# Substitutions in a minibinder against an excisionase-family DNA-binding domain

The target was an excisionase-family DNA-binding domain from Corynebacterium.

Target sequence: MKDLQNGGATRDTSPAEEALLRLNSVLEAKDSPAPVDIFVQGTEQIIAIPREIAETLQKVLAIEAAGKSVRVVPEESEFTTQQAADFLNVSRPHVVKLIDEGSLPGYKVGSHRRVSLADLQKYKNERDASQCRAVAELTALSEDLELY

Starting binder sequence: SKKFAPLGKKLQEILFKLADELARKANGEEEEEEGSYFDPYKAFVAESKRKIRDIVDKLVDNAPDDEEEFLRIAEKIASKVRRILKRAFGLSQ

Backbone model:
């Protein structure tokens, strides 16, 4: 029992970090597509979960262990244009324009446009990177003028 | 050199107007609604203007003492700034 408590920040270590380490060990030991059995100590119940769900749990635990919040959404989550605008911090007409010109992949469900979370995140990351690069280029131009 | 400070100020004003114009085009040219509660480029435009001011100041301080050469360099700078900003806003060349 002392070995389980000899971690330097054991009493400060989150249960998520400890769970992540144990789950990693289990999944590495079983390189099989079979369900992962979860046994709750103190009970005789065994919960079989799909391996893909156990792998998703690894990601959730890693984020929690890093002290970050987790929000879980289905991979096929569809955002309305207003929800996409809120995500990007732009107006809704701006989102419609981005979709219509092809800058943001989208599709229609009836008369309404939809955008996936993955595409929104990619667009936002590319926009942020492009702006950062532009500022760096302007800074470099300024520095070139200083060099005489 | 203080000799070209007035020309530098004109260049800065031109480039500031360019940045504002490009941001407006990127937003779909929504001119009313002042303010722009949803202007995704506001912080980028402000930072770009700070860099433009620094560029112009250094041009004025370090440019050759020949007006034709100063204007040639200023035109090159304006072209580069335009290209950089257009790319950042996702506007066609």
């Amino acid at each position: 029992m002392k070995d389980l408590q000899n971690g330097g920040a054991t009493r400060d270590t989150s249960p998520a970090e400890e769970a992540l380490l144990r789950l990693n060990s289990v999944l590495e030991a079983k390189d099989s597509p079979a369900p992962v059995d979860i046994f709750v100590q103190g009970t005789e119940q065994i919960i079989a979960i799909p391996r893909e769900i156990a792998e998703t749990l690894q990601k959730v635990l890693a984020i929690e262990a890093a002290g970050k919040s987790v929000r879980v959404v289905p991979e096929e989550s569809e955002f309305t244009t207003q929800q996409a605008a809120d995500f990007l911090n732009v107006s809704r007409p701006h989102v419609v324009k981005l979709i219509d010109e092809g800058s943001l992949p989208g599709y229609k469900v009836g008369s309404h446009r939809r955008v996936s979370l993955a595409d929104l995140q990619k667009y936002k990351n590319e926009r942020d990177a492009s702006q950062c690069r532009a500022v760096a280029e302007l800074t470099a131009l300024s520095e070139d003028l200083e060099l005489y | 050199s203080k000799k070209f400070a007035p020309l530098g100020k004109k260049l800065q004003e031109i480039l500031f107007k360019l940045a504002d114009e490009l941001a407006r085009k990127a937003n779909g040219e929504e001119e009313e609604e002042e303010g722009s509660y949803f202007d995704p480029y506001k912080a980028f435009v402000a930072e770009s203007k700070r860099k433009i001011r620094d560029i112009v100041d250094k041009l004025v301080d370090n440019a050759p003492d020949d007006e034709e050469e100063f204007l040639r360099i200023a035109e090159k700078i304006a072209s580069k700034v335009r290209r950089i900003l257009k790319r950042a806003f996702g506007l066609s060349q």

All structures and binding effects described here were predicted by computation, and none was measured in the laboratory.

## Opposite the target's C-terminal helix

The first design applied Leu59Pro/Ala88Glu to the starting binder, which served as the baseline. Leu59, in binder helix 2, rested against target Leu145, while Ala88, in helix 3, grazed target Ser130 and Ala134. Once these substitutions were introduced, the predicted interaction weakened sharply, and no reliable binding geometry emerged. Proline may have distorted the helix, or glutamate may have crowded a space previously occupied by a methyl group.

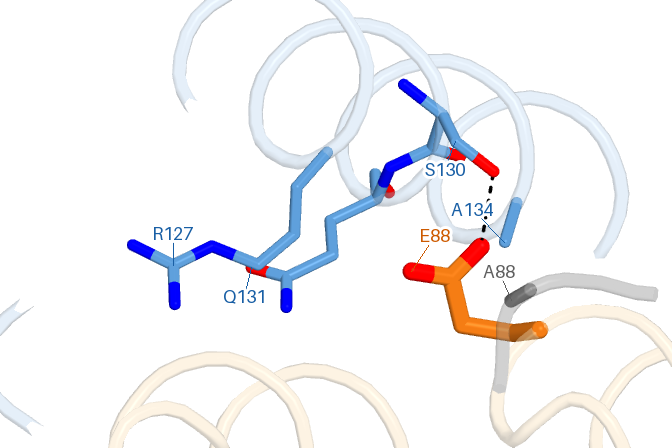
Ala88Glu beside target Arg127, Ser130, Gln131 and Ala134, with the old side chain in gray, the new one in orange and target residues in blue. Each close-up shows one of several predicted models, with close polar atoms joined by dashes; the text counts only contacts that most of the models share.

The binder was next altered by Asp54Glu/Ala88Ile, which lengthened the helix 2 side chain hydrogen-bonded to target Ser142 and enlarged the alanine near target Ser130 and Ala134. Its predicted grip was thereby greatly loosened, leaving the complex without a dependable arrangement. Since both a charged and a nonpolar replacement of Ala88 had now accompanied a large loss, size was a plausible cause.

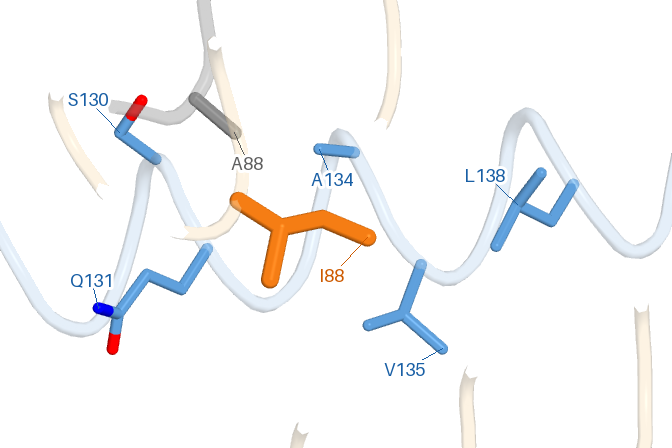
Ala88Ile among target Ser130, Gln131, Ala134, Val135 and Leu138.

Asp54Glu/Leu59Val paired the same change opposite target Ser142 with a shorter side chain against target Leu145. The model suggested that this had little effect on recognition, and the baseline stood. Val59 still met Leu145, whereas Glu54 only brushed Ser142. Binder Lys58 exchanged its close packing against Ser142 for contact with Leu145 and a hydrogen bond to the Ser142 backbone. The tolerance of Glu54 here pointed to Ile88 as the likelier difficulty in the preceding design.

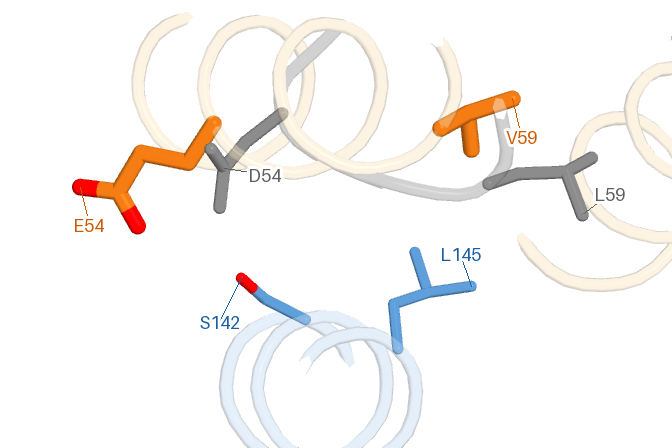
Leu59Val and Asp54Glu opposite target Ser142 and Leu145.

Phe44Lys/Lys58Arg changed two positions in helix 2. Phe44 had covered target Gln131, Ala134 and Val135, while Lys58 had lain along target Ser142 and Glu146, forming a hydrogen bond with the former and a salt bridge with the latter. In short, binding was likely much worse, and the binder could not be placed with confidence. Arginine preserved the charge at 58, so the stronger suspect was lysine at 44, which put a charge on a largely nonpolar patch.

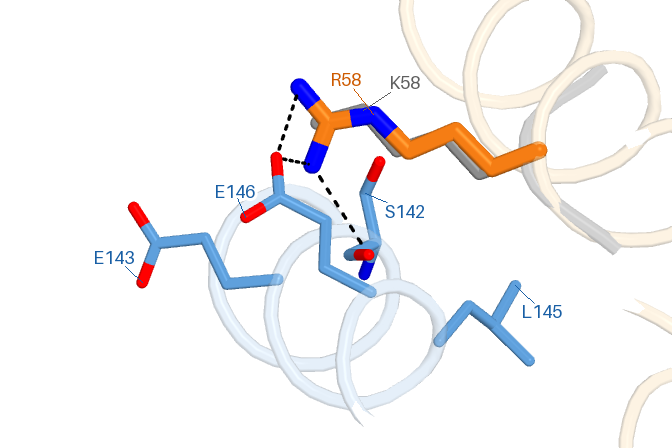
Lys58Arg near target Ser142, Glu143, Leu145 and Glu146.

## Helix 3 and the rim of the interface

In Asn27Asp/Ala88Gly, the original helix 1 asparagine had lightly touched target His94, as the alanine had target Ser130 and Ala134. With this pair introduced, the predicted interaction strengthened, and the design became the baseline. Asp27 formed a hydrogen bond to His94 through its backbone, and Gly88 skimmed Ser130, Gln131 and Ala134. Removing the methyl group may have let helix 3 settle more comfortably against the target, although the gain could not be assigned to either substitution alone.

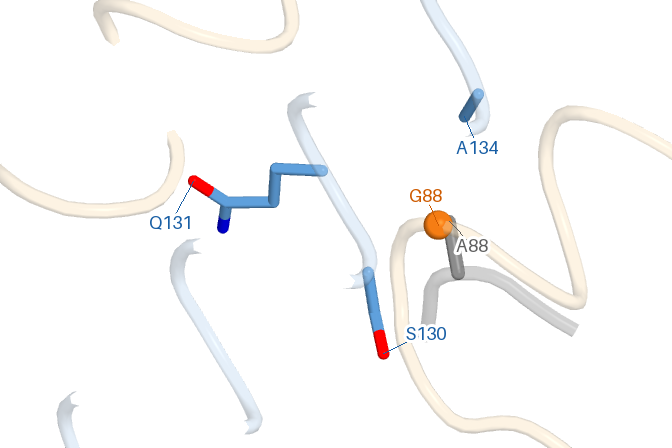
Ala88Gly facing target Ser130, Gln131 and Ala134.

This baseline was altered by Ile84Trp/Gly88Gln. Ile84, a turn before the glycine in helix 3, had nestled among target Ala134, Glu137 and Leu138, and Gly88 lay just off target Ser130, Gln131 and Ala134. The modelled grip was loosened severely, with no credible complex remaining. Two larger side chains on the same helical face probably held the helix away from the target.

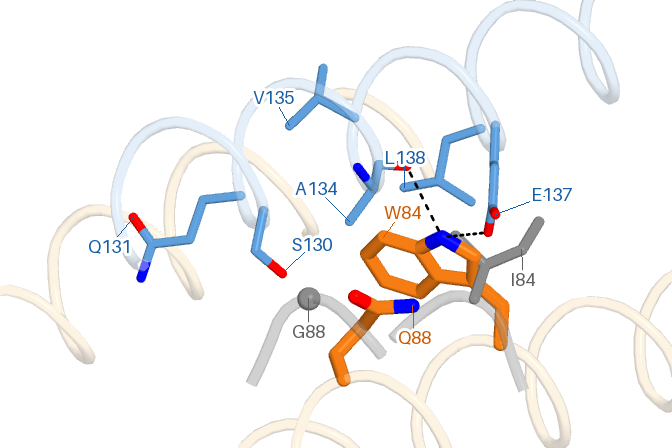
Ile84Trp and Gly88Gln against target Ser130, Gln131, Ala134, Val135, Glu137 and Leu138.

Lys10Gln/Phe38Glu replaced a helix 1 lysine that had no persistent target contact and a loop phenylalanine that leaned on target Val90 and Ser91. According to the model, recognition was essentially unaffected, so neither substitution was kept. Gln10 likewise made no lasting contact. Glu38 retained both neighbours and added hydrogen bonds to Ser91, including its backbone, while binder Pro64 lost contact with target Tyr148. The aromatic ring thus seemed dispensable, and the new bonds may only have repaid the cost of displacing water.

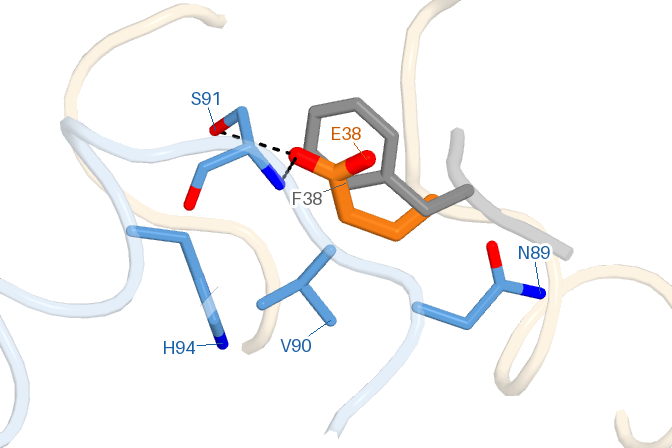
Phe38Glu beside target Asn89, Val90, Ser91 and His94.

## The start of helix 2 and the nonpolar centre

Phe44Trp/Val81Thr enlarged the ring lying over target Gln131, Ala134 and Val135 and added polarity to the helix 3 residue that met target Leu138. The likely result was far poorer binding, and the model found no convincing placement. Tryptophan may have overfilled its site, while threonine, although shaped like valine, would have set a hydroxyl against a leucine that could not hydrogen-bond with it.

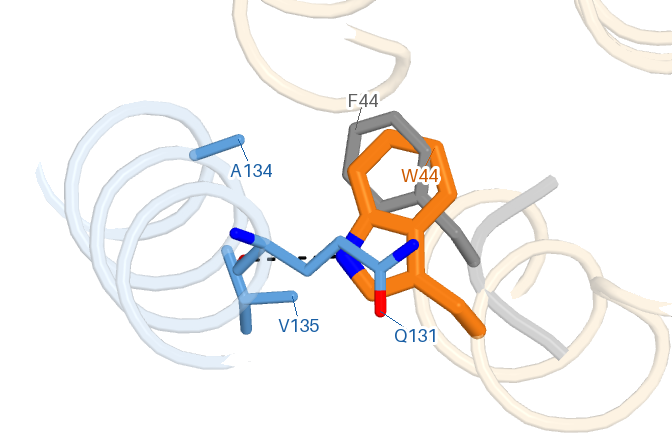
Phe44Trp over target Gln131, Ala134 and Val135.

The next design was Pro40His/Gly88Ser. In the baseline, Pro40 sat near the start of helix 2 against target Asn89 and Arg127, and Gly88 lightly touched target Ser130, Gln131 and Ala134. Once both were replaced, the computed interaction weakened, and the pair was discarded. His40 contacted target Val90 instead of the proline's partners, and Ser88 made a backbone hydrogen bond to Ser130. That bond apparently did not offset the loss of proline's compact fit, the added volume at 88, or both.

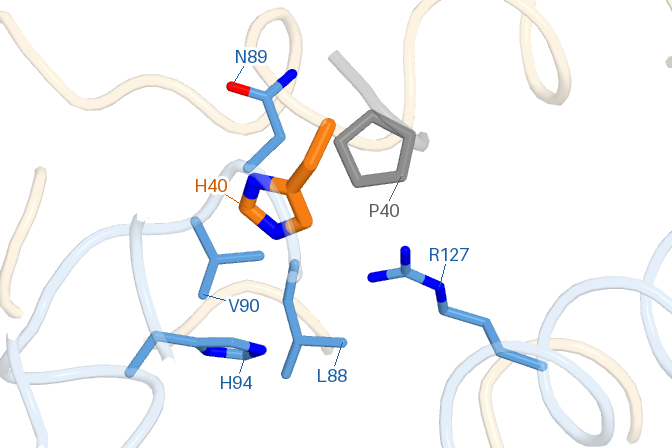
Pro40His among target Leu88, Asn89, Val90, His94 and Arg127.

The binder was then altered by Asp39Asn/Phe44Tyr, which neutralized the residue hydrogen-bonded to target Asn89 and added a hydroxyl to the ring on target Gln131, Ala134 and Val135. Its predicted grip was loosened, and the baseline was retained. Tyr44 preserved the ring's contacts, but Asn39 merely grazed Asn89, and the bond between binder Asp27 and target His94 disappeared. The lost hydrogen bonds offered one explanation, and an awkwardly placed tyrosine hydroxyl another.

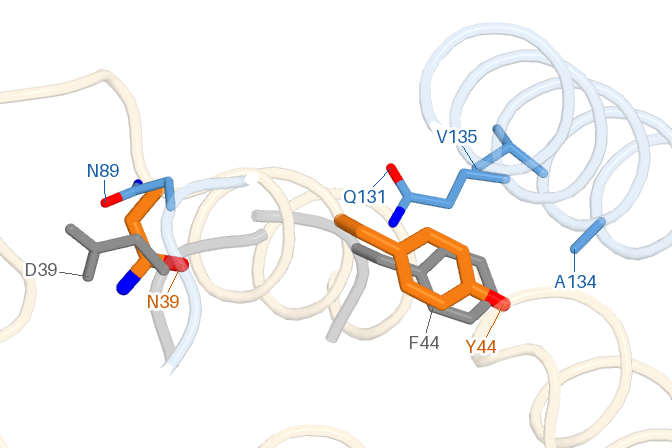
Phe44Tyr and Asp39Asn with target Asn89, Gln131, Ala134 and Val135.

Ile55Val/Ile84Tyr concerned two isoleucines. Ile55, in helix 2, had spanned target Leu138, Leu141, Ser142 and Leu145, and Ile84 had fitted against target Ala134, Glu137 and Leu138. The model suggested that the pair hindered recognition, and it was not carried forward. Val55 no longer reached Leu138 or Leu145, and Tyr84 traded Ala134 for Leu141. Binder Arg87 also came close to the similarly charged target Arg133. Thinner coverage of the leucines and charge repulsion may both have contributed.

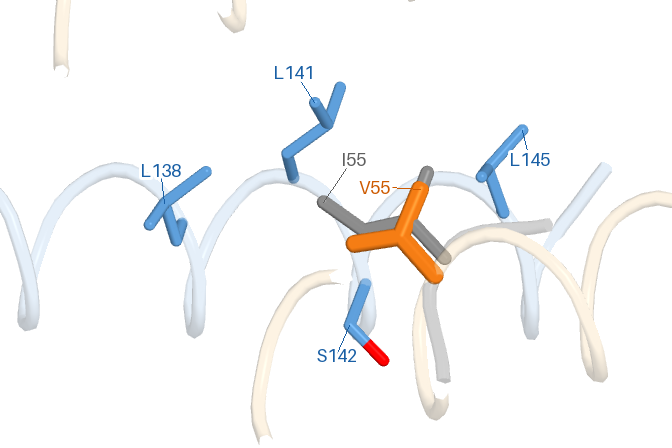
Ile55Val facing target Leu138, Leu141, Ser142 and Leu145.

Phe44Val/Ile84Glu shrank the side chain over target Gln131, Ala134 and Val135 and put an acid in place of the isoleucine beside target Ala134, Glu137 and Leu138. Binding was, in brief, likely much worse, with no trustworthy structure for the complex. Valine probably left the ring's site underfilled, and Glu84 would have faced both a nonpolar surface and the negative charge of Glu137.

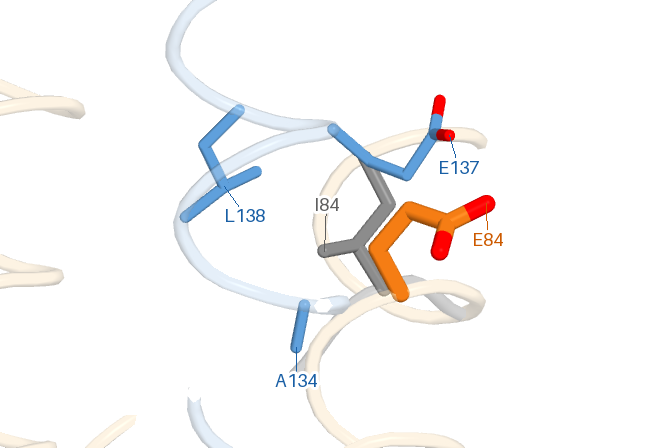
Ile84Glu next to target Ala134, Glu137 and Leu138.

Phe44Pro/Glu69Thr again removed the ring from target Gln131, Ala134 and Val135, along with a helix 3 glutamate in fleeting contact with target Tyr148. After these substitutions the predicted interaction weakened drastically, and the binder's position became uncertain. Given how little Glu69 touched, proline was the more probable cause, since it offered less surface and could disrupt helix 2.

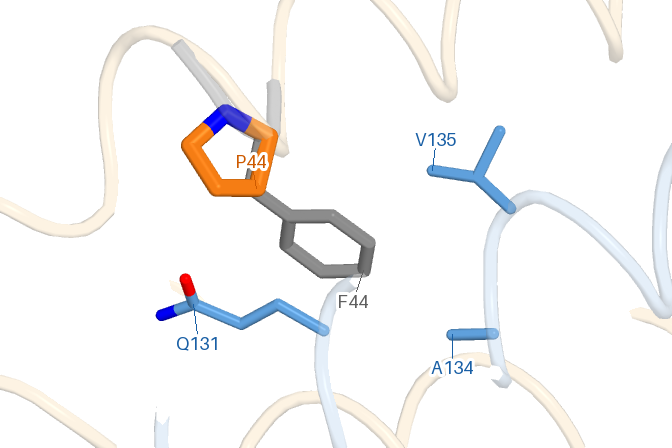
Phe44Pro opposite target Gln131, Ala134 and Val135.

## The polar margins

The baseline was altered by Phe38Ser/Lys80Arg, replacing the loop ring against target Val90 and Ser91 and the helix 3 lysine that lay on target Leu141. The predicted grip was thereby tightened, and this design became the baseline. Ser38 kept only the Val90 contact, and Arg80 stayed on Leu141. The contacts did not explain the gain or reveal which substitution produced it.

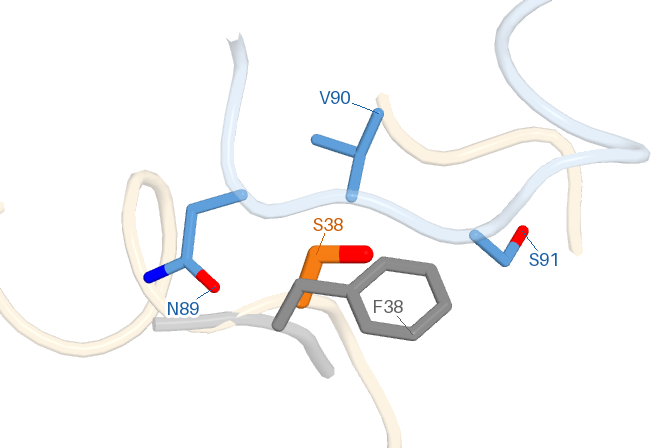
Phe38Ser beside target Asn89, Val90 and Ser91.

Lys58Arg/Ile73Arg introduced two arginines. Lys58 had run along target Ser142, Leu145 and Glu146, with a hydrogen bond to the serine and a salt bridge to the glutamate, whereas Ile73, in helix 3, had no regular partner. The model indicated little change in recognition, and the baseline remained. Arg58 gave up the salt bridge, bonded to the Ser142 backbone and lay against target Tyr148, while Arg73 brushed Tyr148 and target Leu147. Binder Leu59 and Ile77 also met Tyr148, and binder Lys76 met Leu147, but binder Asn62 and Ile77 lost their hold on Leu145. The target's tail seemed to accept a different, roughly equivalent arrangement, which strengthened the earlier suspicion of Lys44.

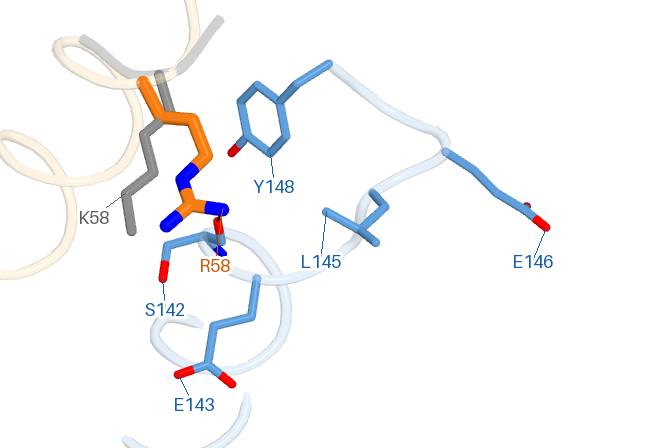
Lys58Arg near target Ser142, Glu143, Leu145, Glu146 and Tyr148.

Lys25Ile/Asp39Glu exchanged a helix 1 lysine that just reached target Lys97 and lengthened the acid hydrogen-bonded to target Asn89. The likely result was no appreciable change in binding, and neither was adopted. Ile25 remained in marginal contact with Lys97, and Glu39 only grazed Asn89. The hydrogen bond therefore appeared dispensable here, so its loss alone may not have explained the result with Asp39Asn/Phe44Tyr.

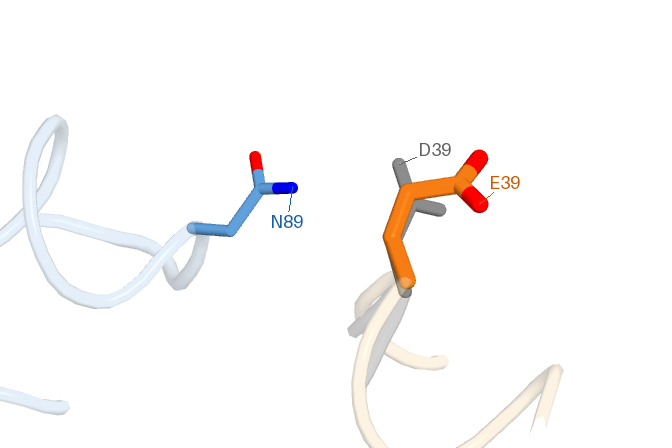
Asp39Glu opposite target Asn89.

In Pro40Asp/Arg87Gln, the proline had by now been resting against target Asn89, Val90 and Arg127, and the helix 3 arginine had formed a salt bridge with target Glu137. Once the pair was introduced, the modelled interaction weakened, leaving the baseline in place. Asp40 gained a salt bridge to Arg127 but lost the proline's packing, and Gln87 bonded to the backbone of target Ser130 instead of pairing with Glu137. The new polar contacts were apparently a poor exchange for the old ones.

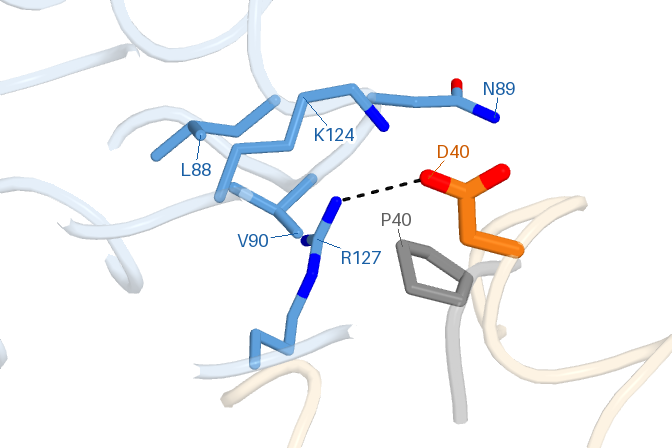
Pro40Asp among target Leu88, Asn89, Val90, Lys124 and Arg127.

The binder was also altered by Asp54Asn/Ile73Arg, at an aspartate that now only skimmed target Ser142 and an isoleucine without stable target contact. Its predicted grip was kept much as it was, and the baseline was unchanged. Asn54 still brushed Ser142, and Arg73 lightly touched target Tyr148. Binder Ile77 gained contact with target Leu141, and binder Arg80 formed a salt bridge with target Asp144. These additions brought no clear benefit, perhaps because exposed charges were already well satisfied by water.

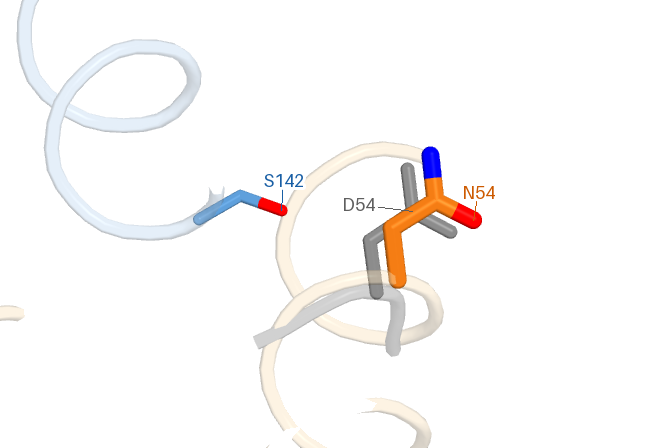
Asp54Asn facing target Ser142.

## What the target asks of a binder

The best design carried Asn27Asp/Phe38Ser/Lys80Arg/Ala88Gly. It was predicted to bind far better than the starting sequence, and its interface was modelled with confidence.

Final binder sequence: SKKFAPLGKKLQEILFKLADELARKADGEEEEEEGSYSDPYKAFVAESKRKIRDIVDKLVDNAPDDEEEFLRIAEKIASRVRRILKRGFGLSQ

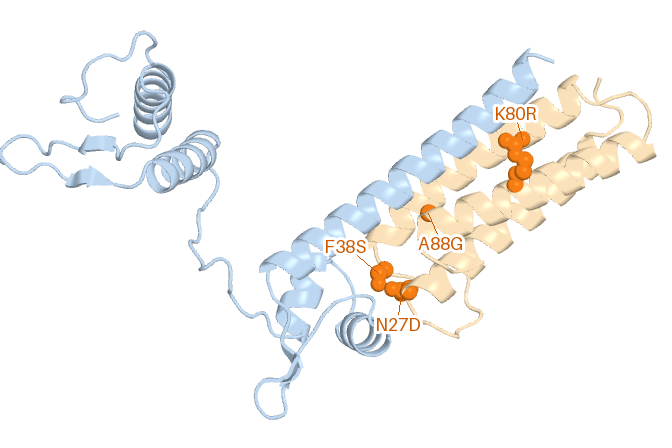
The final complex, with the target in pale blue, the binder in pale orange and the side chains that differ from the start as orange spheres.

The predictions favored close nonpolar coverage of the target's C-terminal helix. Binder Phe44 lay over Gln131, Ala134 and Val135, and every design replacing it fared worse. Aliphatic side chains at binder positions 55, 77, 81 and 84 covered target Leu138, Leu141 and Leu145, with support from the long side chains of binder Lys51 and Arg80. Compact residues were favored at the margins, with proline at 40 against target Asn89, Val90 and Arg127, and glycine at 88 near target Ser130.

Polar contacts surrounded this centre, joining binder Asp27 to target His94, Asp39 to Asn89, Lys51 to Thr139, Lys58 to Ser142 and Glu146, Asn62 to Leu145, and Arg87 to Glu137. Binder position 38 accepted polar side chains, and positions 39, 54, 58 and 59 tolerated some conservative changes, but extra hydrogen bonds or salt bridges did not reliably improve predicted binding.

The predictions disfavored bulk at 88, aromatic or acidic residues at 84, charge or hydroxyl groups in the nonpolar centre, and proline within the body of helix 2. Because every substitution was made as one of a pair, these preferences remained inferences, firmest at the positions where several designs agreed.